# Editing a Nanobody Against a Sigma 54 Modulation Protein

The target was the sigma 54 modulation protein / S30EA ribosomal protein from Gammaproteobacteria; the sequence used may be a single domain of it.

Target sequence: MHLQINPAQGVTVSEALEGHLRQRLETIERRFGDQLTRIEAYFTDVNGPKGGVNKQCKLEARPRGLDPVAAEHLSENAYDAASGAADRLEKVLDKRFGKLESRS

Starting binder, a nanobody (VHH) with residues numbered sequentially along the chain: DVQLVESGGGVVQPGGSLRLSCVASGYDLNLVFFGWYRQAPGKEREKVAHIYSRTTTEYADSAKGRFTISRDESKNTVYLQMNSLRPEDTAAYYCRAVEFFTEAEYWGQGTLVTVSS

In silico complex, binder last:
Amino acid sequence: MHLQINPAQGVTVSEALEGHLRQRLETIERRFGDQLTRIEAYFTDVNGPKGGVNKQCKLEARPRGLDPVAAEHLSENAYDAASGAADRLEKVLDKRFGKLESRS
Amino acid sequence: DVQLVESGGGVVQPGGSLRLSCVASGYDLNLVFFGWYRQAPGKEREKVAHIYSRTTTEYADSAKGRFTISRDESKNTVYLQMNSLRPEDTAAYYCRAVEFFTEAEYWGQGTLVTVSS
Repeated sequence: MHLQINPAQGVTVSEALEGHLRQRLETIERRFGDQLTRIEAYFTDVNGPKGGVNKQCKLEARPRGLDPVAAEHLSENAYDAASGAADRLEKVLDKRFGKLESRS
Repeated sequence: DVQLVESGGGVVQPGGSLRLSCVASGYDLNLVFFGWYRQAPGKEREKVAHIYSRTTTEYADSAKGRFTISRDESKNTVYLQMNSLRPEDTAAYYCRAVEFFTEAEYWGQGTLVTVSS
């Protein structure tokens, strides 16, 4: 499974942020990686004038021969946005494939 | 503070193999990633490989198929297995650690690899 990080909008995607996302996607790769060609990641600062919860991470998974699925999370910082999006994407993939077996 | 100590460099013939070791301390495994970098004489330092978890890795094109990064959490050690070595692999090799949230980076002292007959 390949991770593609698309150009960010208002968020700097540092090596640390990318590394954090890759680490958080390990469970998805373990459980569903054979069924996916890639995951595309999008980071956006959806900043309103007042700030606050304005960092969005969207993850789009590309199943082999099936329509893509996506999940997103908005948070005060990009690390939490990435974590939340990864958690939500795992739930979406679990519903799509119903795959429960994995090694821990 | 993360501390990194490399070892395993040396002189090897073309086609040979070496395994580099990086012993790491002062870190939380879930809050860092590790990498190997190299710098040949007269060149800029370049990425060789990153390891984000036991199973999640990334390689520079020059390393794909020949080099393997791995980690042994019980020994707090990150390895670089280098196979099919070529003279152009001659460089000082450095271990790097990056903390996620602080984005602080740490480097080892380096270990020299020379590939020649």

Every structure and every verdict on binding below came from computed predictions of the interface, not from measured affinities.

1. When Phe101→Tyr was applied to the starting binder, binding was predicted to go up, and the edit was carried into the template. Residue 101 sits in CDR3. The original Phe rested against His20 and Tyr79 of the target. The new Tyr lay against Asn77, Tyr79 and Asp80, and also formed a hydrogen bond to Asp80. Elsewhere, the backbone hydrogen bond from binder Phe100 to target Tyr79 was lost. A likely reason for the gain is that Tyr kept the aromatic ring while adding a hydroxyl group that could pair with the acidic Asp80.

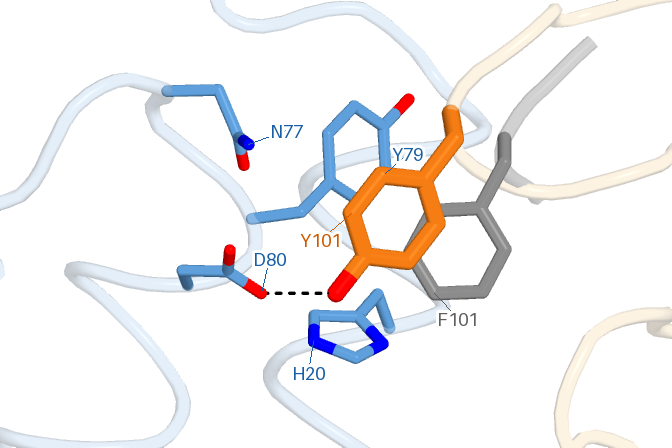
Close-up of Phe101→Tyr, with the old side chain gray, the new one orange, and target residues His20, Asn77, Tyr79 and Asp80 blue. In every panel, a dashed line is a polar contact in that particular model; some don't hold up in repeat predictions, and the text doesn't count them.

2. Ser53→Glu was predicted to make binding much weaker, so the template stayed as it was. Residue 53 lies in CDR2, where the template's Ser made a hydrogen bond to Glu26 of the target. With Glu in its place, the prediction no longer settled on a trustworthy bound arrangement, so no new contacts could be read. The probable problem was charge: the edit set a second negative side chain near the target's own Glu26.

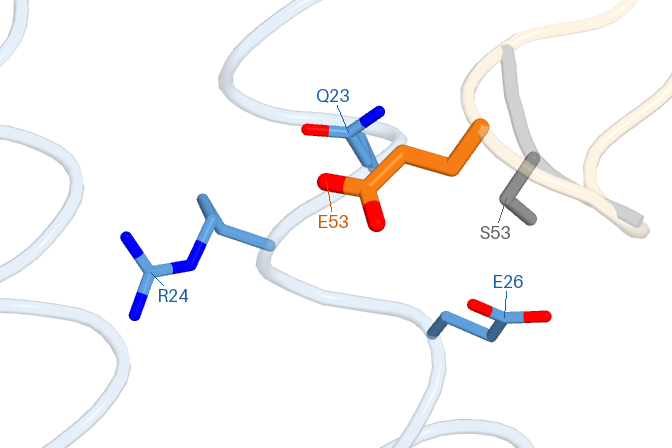
Close-up of Ser53→Glu laid onto the earlier design's pose, with target residues Gln23, Arg24 and Glu26.

3. After Glu103→Phe, the affinity for the target was predicted to be far lower, and the edit was dropped. In the template this CDR3 Glu hydrogen-bonded to Ser14 and Tyr79 of the target and lay against Ala16. No reliable placement of the Phe candidate on the target emerged. Phe is larger and has no polar group in its side chain, so it probably could not replace those hydrogen bonds.

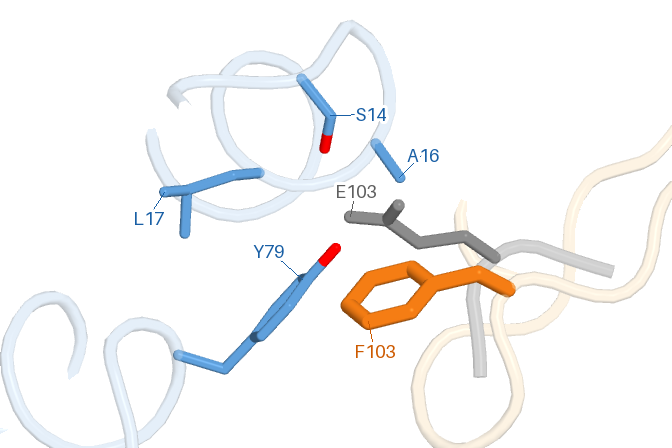
Close-up of Glu103→Phe laid onto the earlier design's pose, with target residues Ser14, Ala16, Leu17 and Tyr79.

4. Relative to the template, Leu29→Ser was predicted to make the nanobody a much poorer binder of the target, and Leu29 was retained. This CDR1 residue had only a marginal contact with Gln23 of the target, and the candidate gave no dependable bound structure. The interface contacts do not explain so large a loss. One possibility is that the greasy Leu helped to support the binder's own loop, a role that the small, polar Ser could not fill.

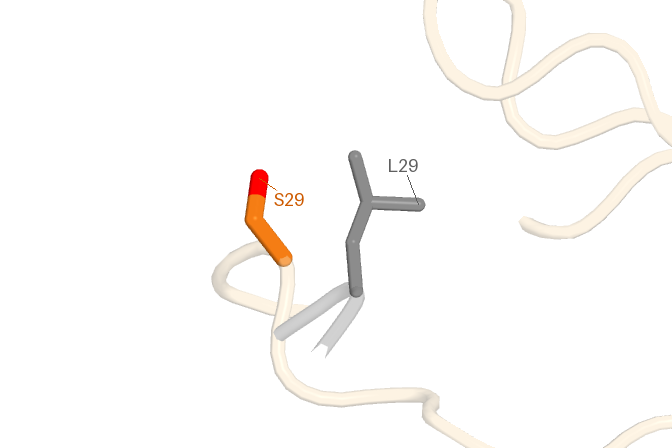
Close-up of Leu29→Ser laid onto the earlier design's pose, where no target residue is close enough to be drawn.

5. With Ser53→Gly/Thr55→Phe in place, binding was predicted to rise, and both edits joined the template. Both positions are in CDR2, and in the template both side chains had hydrogen-bonded to the target's Glu26. Afterwards, Gly53 made a backbone hydrogen bond to Gln23, while Phe55 made one to Glu26. Further backbone hydrogen bonds appeared from binder Asn30 to Gln23 and from Arg54 and Thr56 to Glu26, although Tyr52 lost its own to Gln23. The pattern suggests that the loop came to engage the target more through its backbone. The two edits were made together, so neither can be credited alone.

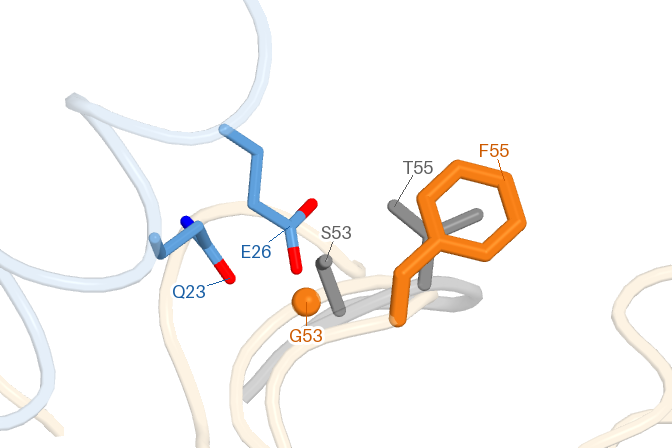
Close-up of Ser53→Gly/Thr55→Phe, with target residues Gln23 and Glu26.

6. The Thr56→Lys candidate was predicted to lose a great deal of affinity, and the template was left unchanged. Thr56, in CDR2, had lain against Arg22 and Glu26 of the target and hydrogen-bonded to Glu26 through both its backbone and its side chain. The Lys candidate yielded no bound arrangement worth trusting. Lys might have been expected to attract Glu26, but it is much longer than Thr and carries the same positive charge as nearby Arg22, which may be why it was not tolerated.

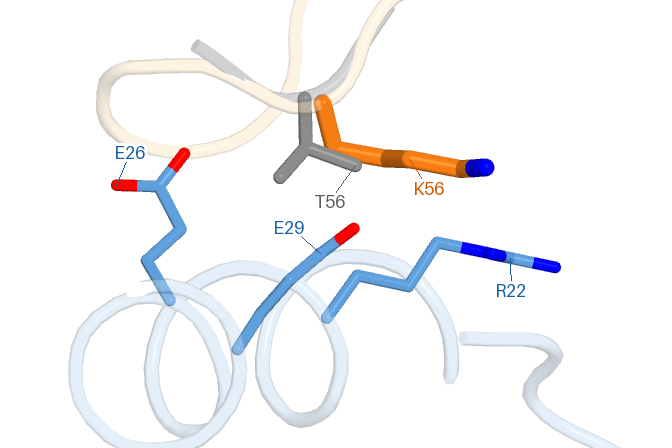
Close-up of Thr56→Lys laid onto the earlier design's pose, with target residues Arg22, Glu26 and Glu29.

7. When Gly53→Asp/Tyr101→Val was applied to the template, binding was predicted to go down sharply, and neither edit was kept. Gly53 in CDR2 had supplied a backbone hydrogen bond to Gln23. Tyr101 in CDR3 had rested on Asn77, Tyr79 and Asp80 and hydrogen-bonded to Asp80. The candidate's position on the target could not be predicted with confidence. Asp may have been unwelcome near Glu26, and Val offered neither a ring nor a hydroxyl, but the pairing hides how much each edit contributed.

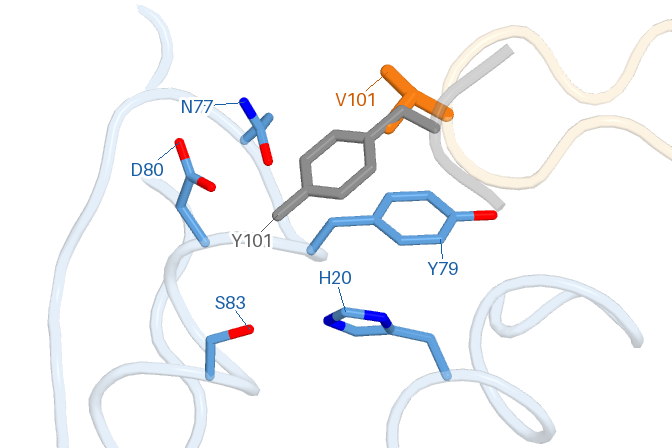
Close-up of Tyr101→Val, with target residues His20, Asn77, Tyr79, Asp80 and Ser83.

8. Asn30→Lys/Glu103→Ser was predicted to make binding far weaker, and the template stood. Asn30, in CDR1, had touched Gln23 of the target through a backbone hydrogen bond, while Glu103 in CDR3 had hydrogen-bonded to Ser14 and Tyr79 and nestled against Ala16. No credible complex was predicted for the double edit. Ser is polar but much shorter than Glu, so it probably could not span the same distance. The share owed to Lys30 remains unknown.

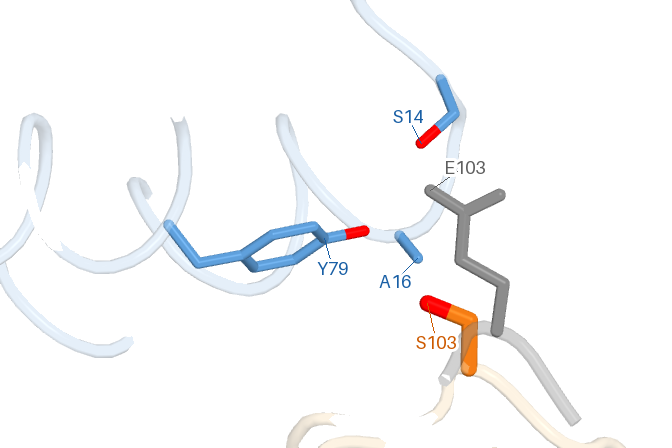
Close-up of Glu103→Ser laid onto the earlier design's pose, with target residues Ser14, Ala16 and Tyr79.

9. After Tyr52→Asn/Phe100→Asn, the affinity for the target was predicted to be far lower, and both aromatic residues stayed in the template. Tyr52, in CDR2, had covered Gly19 and Arg22 of the target. Phe100, in CDR3, had been in contact with Ala16, Gly19, His20, Gln23 and Tyr79, with a backbone hydrogen bond to Tyr79 as well. The candidate had no well-defined bound structure. The likely cause was the loss of two broad aromatic surfaces to small polar side chains, though this trial cannot separate them.

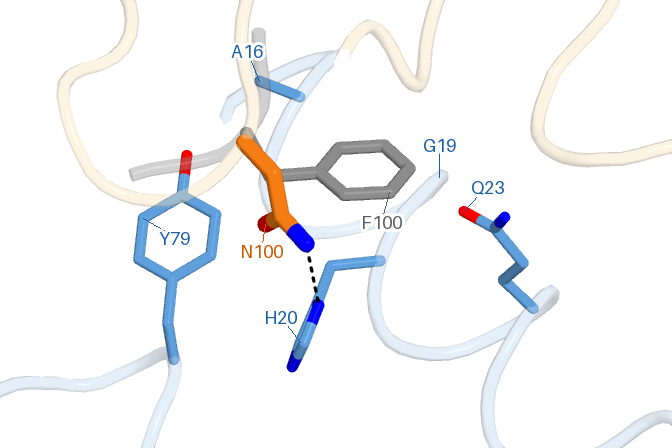
Close-up of Phe100→Asn, with target residues Ala16, Gly19, His20, Gln23 and Tyr79.

10. Relative to the template, Glu103→Val was predicted to make the nanobody a much poorer binder of the target, and Glu103 was retained. The template's Glu still held its hydrogen bonds to Ser14 and Tyr79 and its contact with Ala16. The Val candidate produced no reliable pose. Val could in principle touch Ala16, but its side chain cannot form hydrogen bonds, which probably left Ser14 and Tyr79 without a partner.

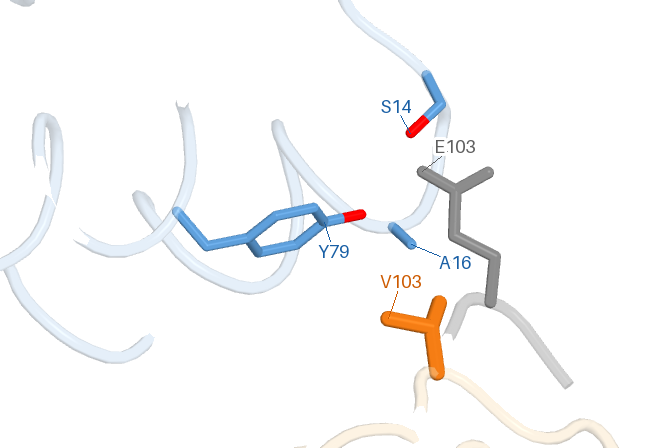
Close-up of Glu103→Val laid onto the earlier design's pose, with target residues Ser14, Ala16 and Tyr79.

11. With Glu99→Asp in place, binding was predicted to fall steeply, and the edit was not adopted. Glu99 belongs to CDR3 and merely grazed Ala16 of the target. Asp carries the same negative charge on a side chain one carbon shorter, yet the prediction could not place this candidate securely. The listed contacts do not account for such a large effect from so conservative an edit.

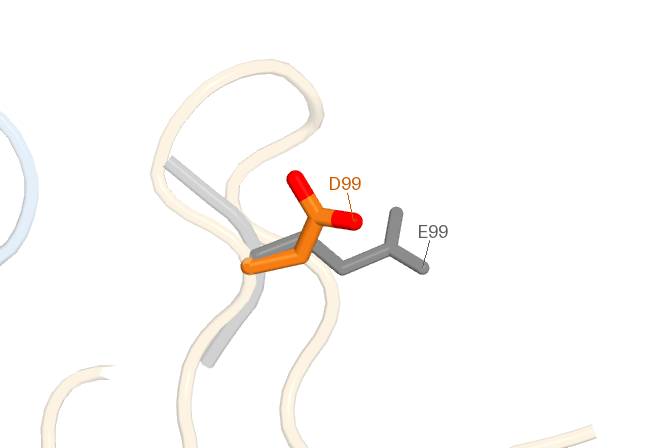
Close-up of Glu99→Asp, where no target residue is close enough to be drawn.

12. The Arg54→Glu candidate was predicted to gain affinity, and it became the template. Arg54, in CDR2, had contacted the target's Glu26 through a backbone hydrogen bond, which Glu54 preserved. The new side chain also formed a salt bridge, a pairing of opposite charges, with Arg30 of the target, even though it lay near the like-charged Glu26. Phe55 now rested on Glu29, while Phe100 lost its backbone hydrogen bond to Tyr79. The attraction to Arg30 probably outweighed the repulsion from Glu26.

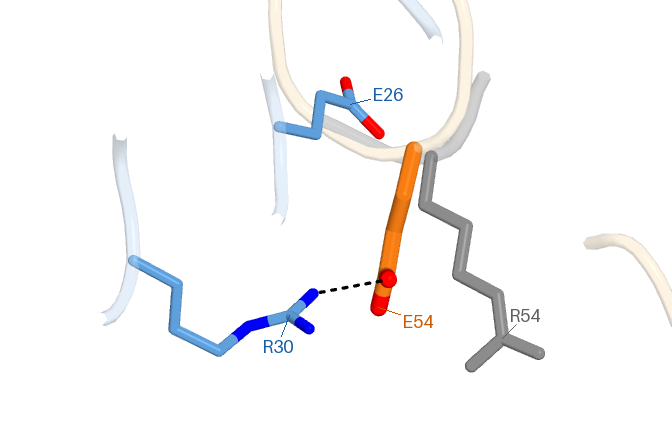
Close-up of Arg54→Glu, with target residues Glu26 and Arg30.

13. When Glu103→Asp was applied to the template, binding was predicted to go down by a wide margin, and Glu103 stayed. The template's Glu reached Ser14 and Tyr79 with hydrogen bonds and lay against Ala16. Asp kept the negative charge, but no convincing bound arrangement was found. Charge alone therefore seemed insufficient at this position; the shorter side chain probably could not reach the same partners.

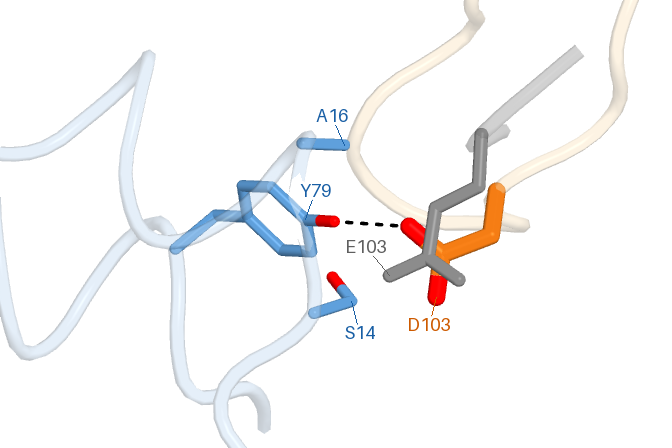
Close-up of Glu103→Asp, with target residues Ser14, Ala16 and Tyr79.

14. Leu31→Asn was predicted to make binding stronger, and the edit entered the template. Residue 31 is in CDR1, yet neither the greasy Leu nor the polar Asn held a consistent contact with the target. The contacts therefore do not explain the improvement, and any benefit must have been indirect.

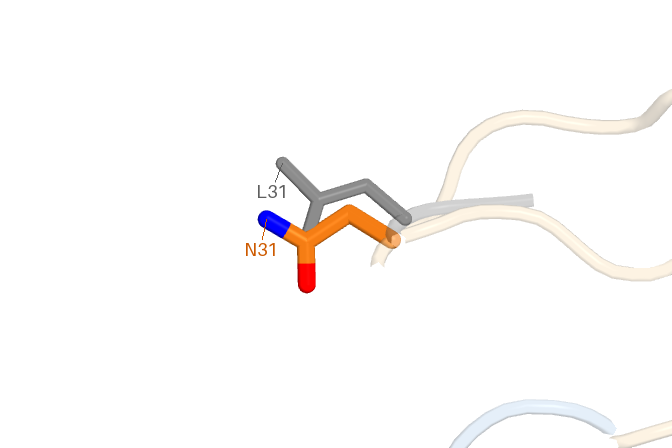
Close-up of Leu31→Asn, where no target residue is close enough to be drawn.

15. After Tyr52→Asn, the affinity for the target was predicted to be far lower, and Tyr52 was kept. In the template this CDR2 residue covered Gly19 and Arg22 of the target and made a backbone hydrogen bond to Gln23. The candidate could not be docked with any certainty. Here the edit stood alone, so the loss belonged to position 52 itself. Asn probably offered too little surface to replace the aromatic ring over Gly19 and Arg22.

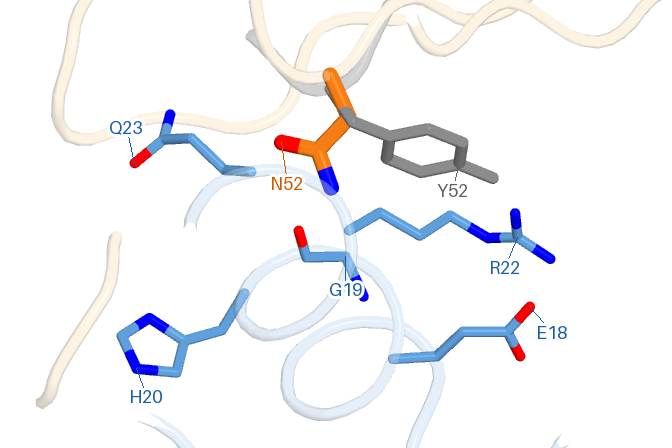
Close-up of Tyr52→Asn laid onto the earlier design's pose, with target residues Glu18, Gly19, His20, Arg22 and Gln23.

16. Relative to the template, Gly53→Ser was predicted to make the nanobody a poorer binder of the target, and Gly53 remained. In CDR2, Gly53 lay close to Gln23 and Glu26 with only light contact. Ser added a hydrogen bond to Glu26, but its neighbors lost ground: Glu54 gave up its salt bridge with Arg30, Phe55 its contact with Glu29, and Thr56 its packing against Glu26. One new hydrogen bond probably did not repay those losses.

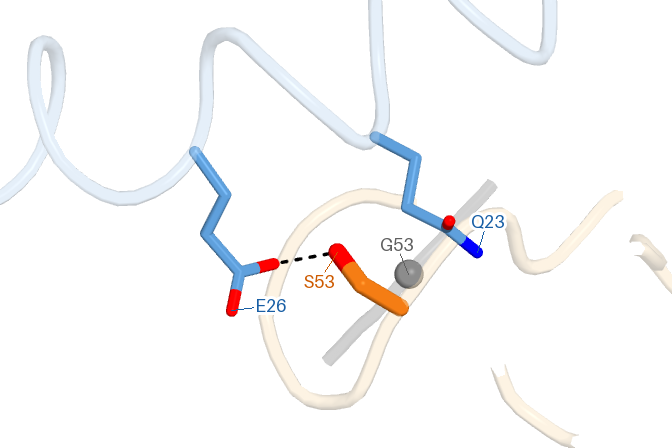
Close-up of Gly53→Ser, with target residues Gln23 and Glu26.

17. With Glu54→His/Tyr101→Val in place, binding was predicted to fall severely, and the template was unchanged. His54 in CDR2 kept the backbone hydrogen bond to Glu26 but not the salt bridge with Arg30. Val101 in CDR3 still touched Tyr79, but lost the contact with Asp80 and the hydrogen bond to it. The candidate thus gave up polar partners in two places, which probably explains the decline, though not how it divided between the edits.

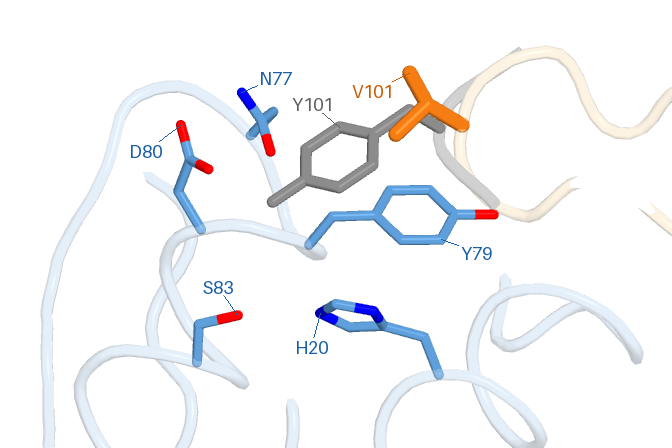
Close-up of Tyr101→Val, with target residues His20, Asn77, Tyr79, Asp80 and Ser83.

18. The Tyr101→Pro candidate was predicted to lose much of its affinity, and Tyr101 stayed. Pro101, in CDR3, leaned on Asn77 and Tyr79 but lacked the hydrogen bond to Asp80. Phe33 gained a contact with Ala16, yet losses appeared in CDR2: the backbone hydrogen bond from Tyr52 to Gln23, the salt bridge between Glu54 and Arg30, and the contact of Phe55 with Glu29. Pro has neither an aromatic ring nor a hydroxyl, so it probably could not do the work of Tyr.

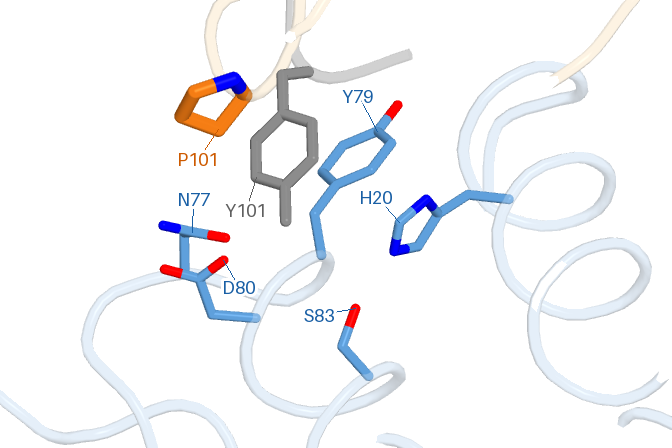
Close-up of Tyr101→Pro, with target residues His20, Asn77, Tyr79, Asp80 and Ser83.

The best design overall was the candidate with Leu31→Asn, which also carried Ser53→Gly, Arg54→Glu, Thr55→Phe and Phe101→Tyr. It was predicted to bind far better than the starting nanobody.

Final binder sequence: DVQLVESGGGVVQPGGSLRLSCVASGYDLNNVFFGWYRQAPGKEREKVAHIYGEFTTEYADSAKGRFTISRDESKNTVYLQMNSLRPEDTAAYYCRAVEFYTEAEYWGQGTLVTVSS

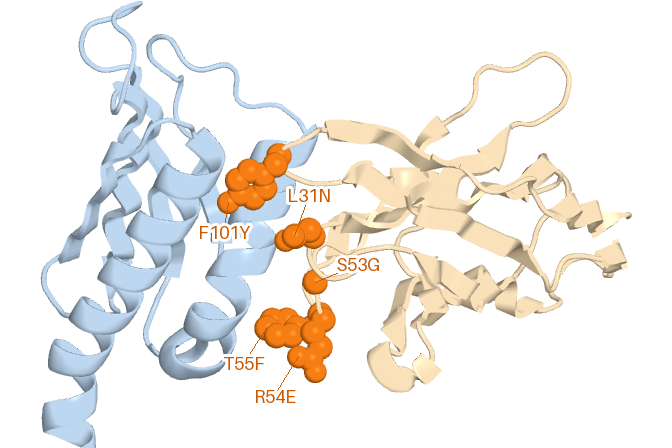
The whole final complex, with the target pale blue, the binder pale orange, and the side chains that differ from the start shown as orange spheres.

**What this target wants from a binder**

The predictions favored a nanobody that laid aromatic side chains over the target's helices and matched its charged and polar residues precisely. In CDR3, position 101 called for Tyr, whose ring met Tyr79 and whose hydrogen bond reached Asp80; Phe was serviceable but weaker, and Pro fared far worse. Val also failed there, though only in company with other edits. Position 103 called for Glu in particular: Asp, Val and Phe each failed alone, and Ser failed alongside another edit. Phe100 made the broadest contact, but its importance was tested only together with Tyr52.

In CDR2, position 52 needed an aromatic residue such as Tyr over Gly19 and Arg22, since Asn failed there by itself. Position 53 was best left as Gly near Glu26; Ser was worse, and an acidic side chain is best avoided, on the clear evidence of Glu and the paired evidence of Asp. Glu54 suited Arg30, Phe55 was favored only as part of a pair with Gly53, and Thr56 should not give way to Lys.

Some advice rests on outcomes alone. Leu29 and Glu99 are best kept and Asn31 is preferred, although their contacts do not show why. Arg96, which formed a salt bridge with the target's Glu15, and Phe33, which rested on the same residue, were never edited, so their contacts suggest a role that remains untested.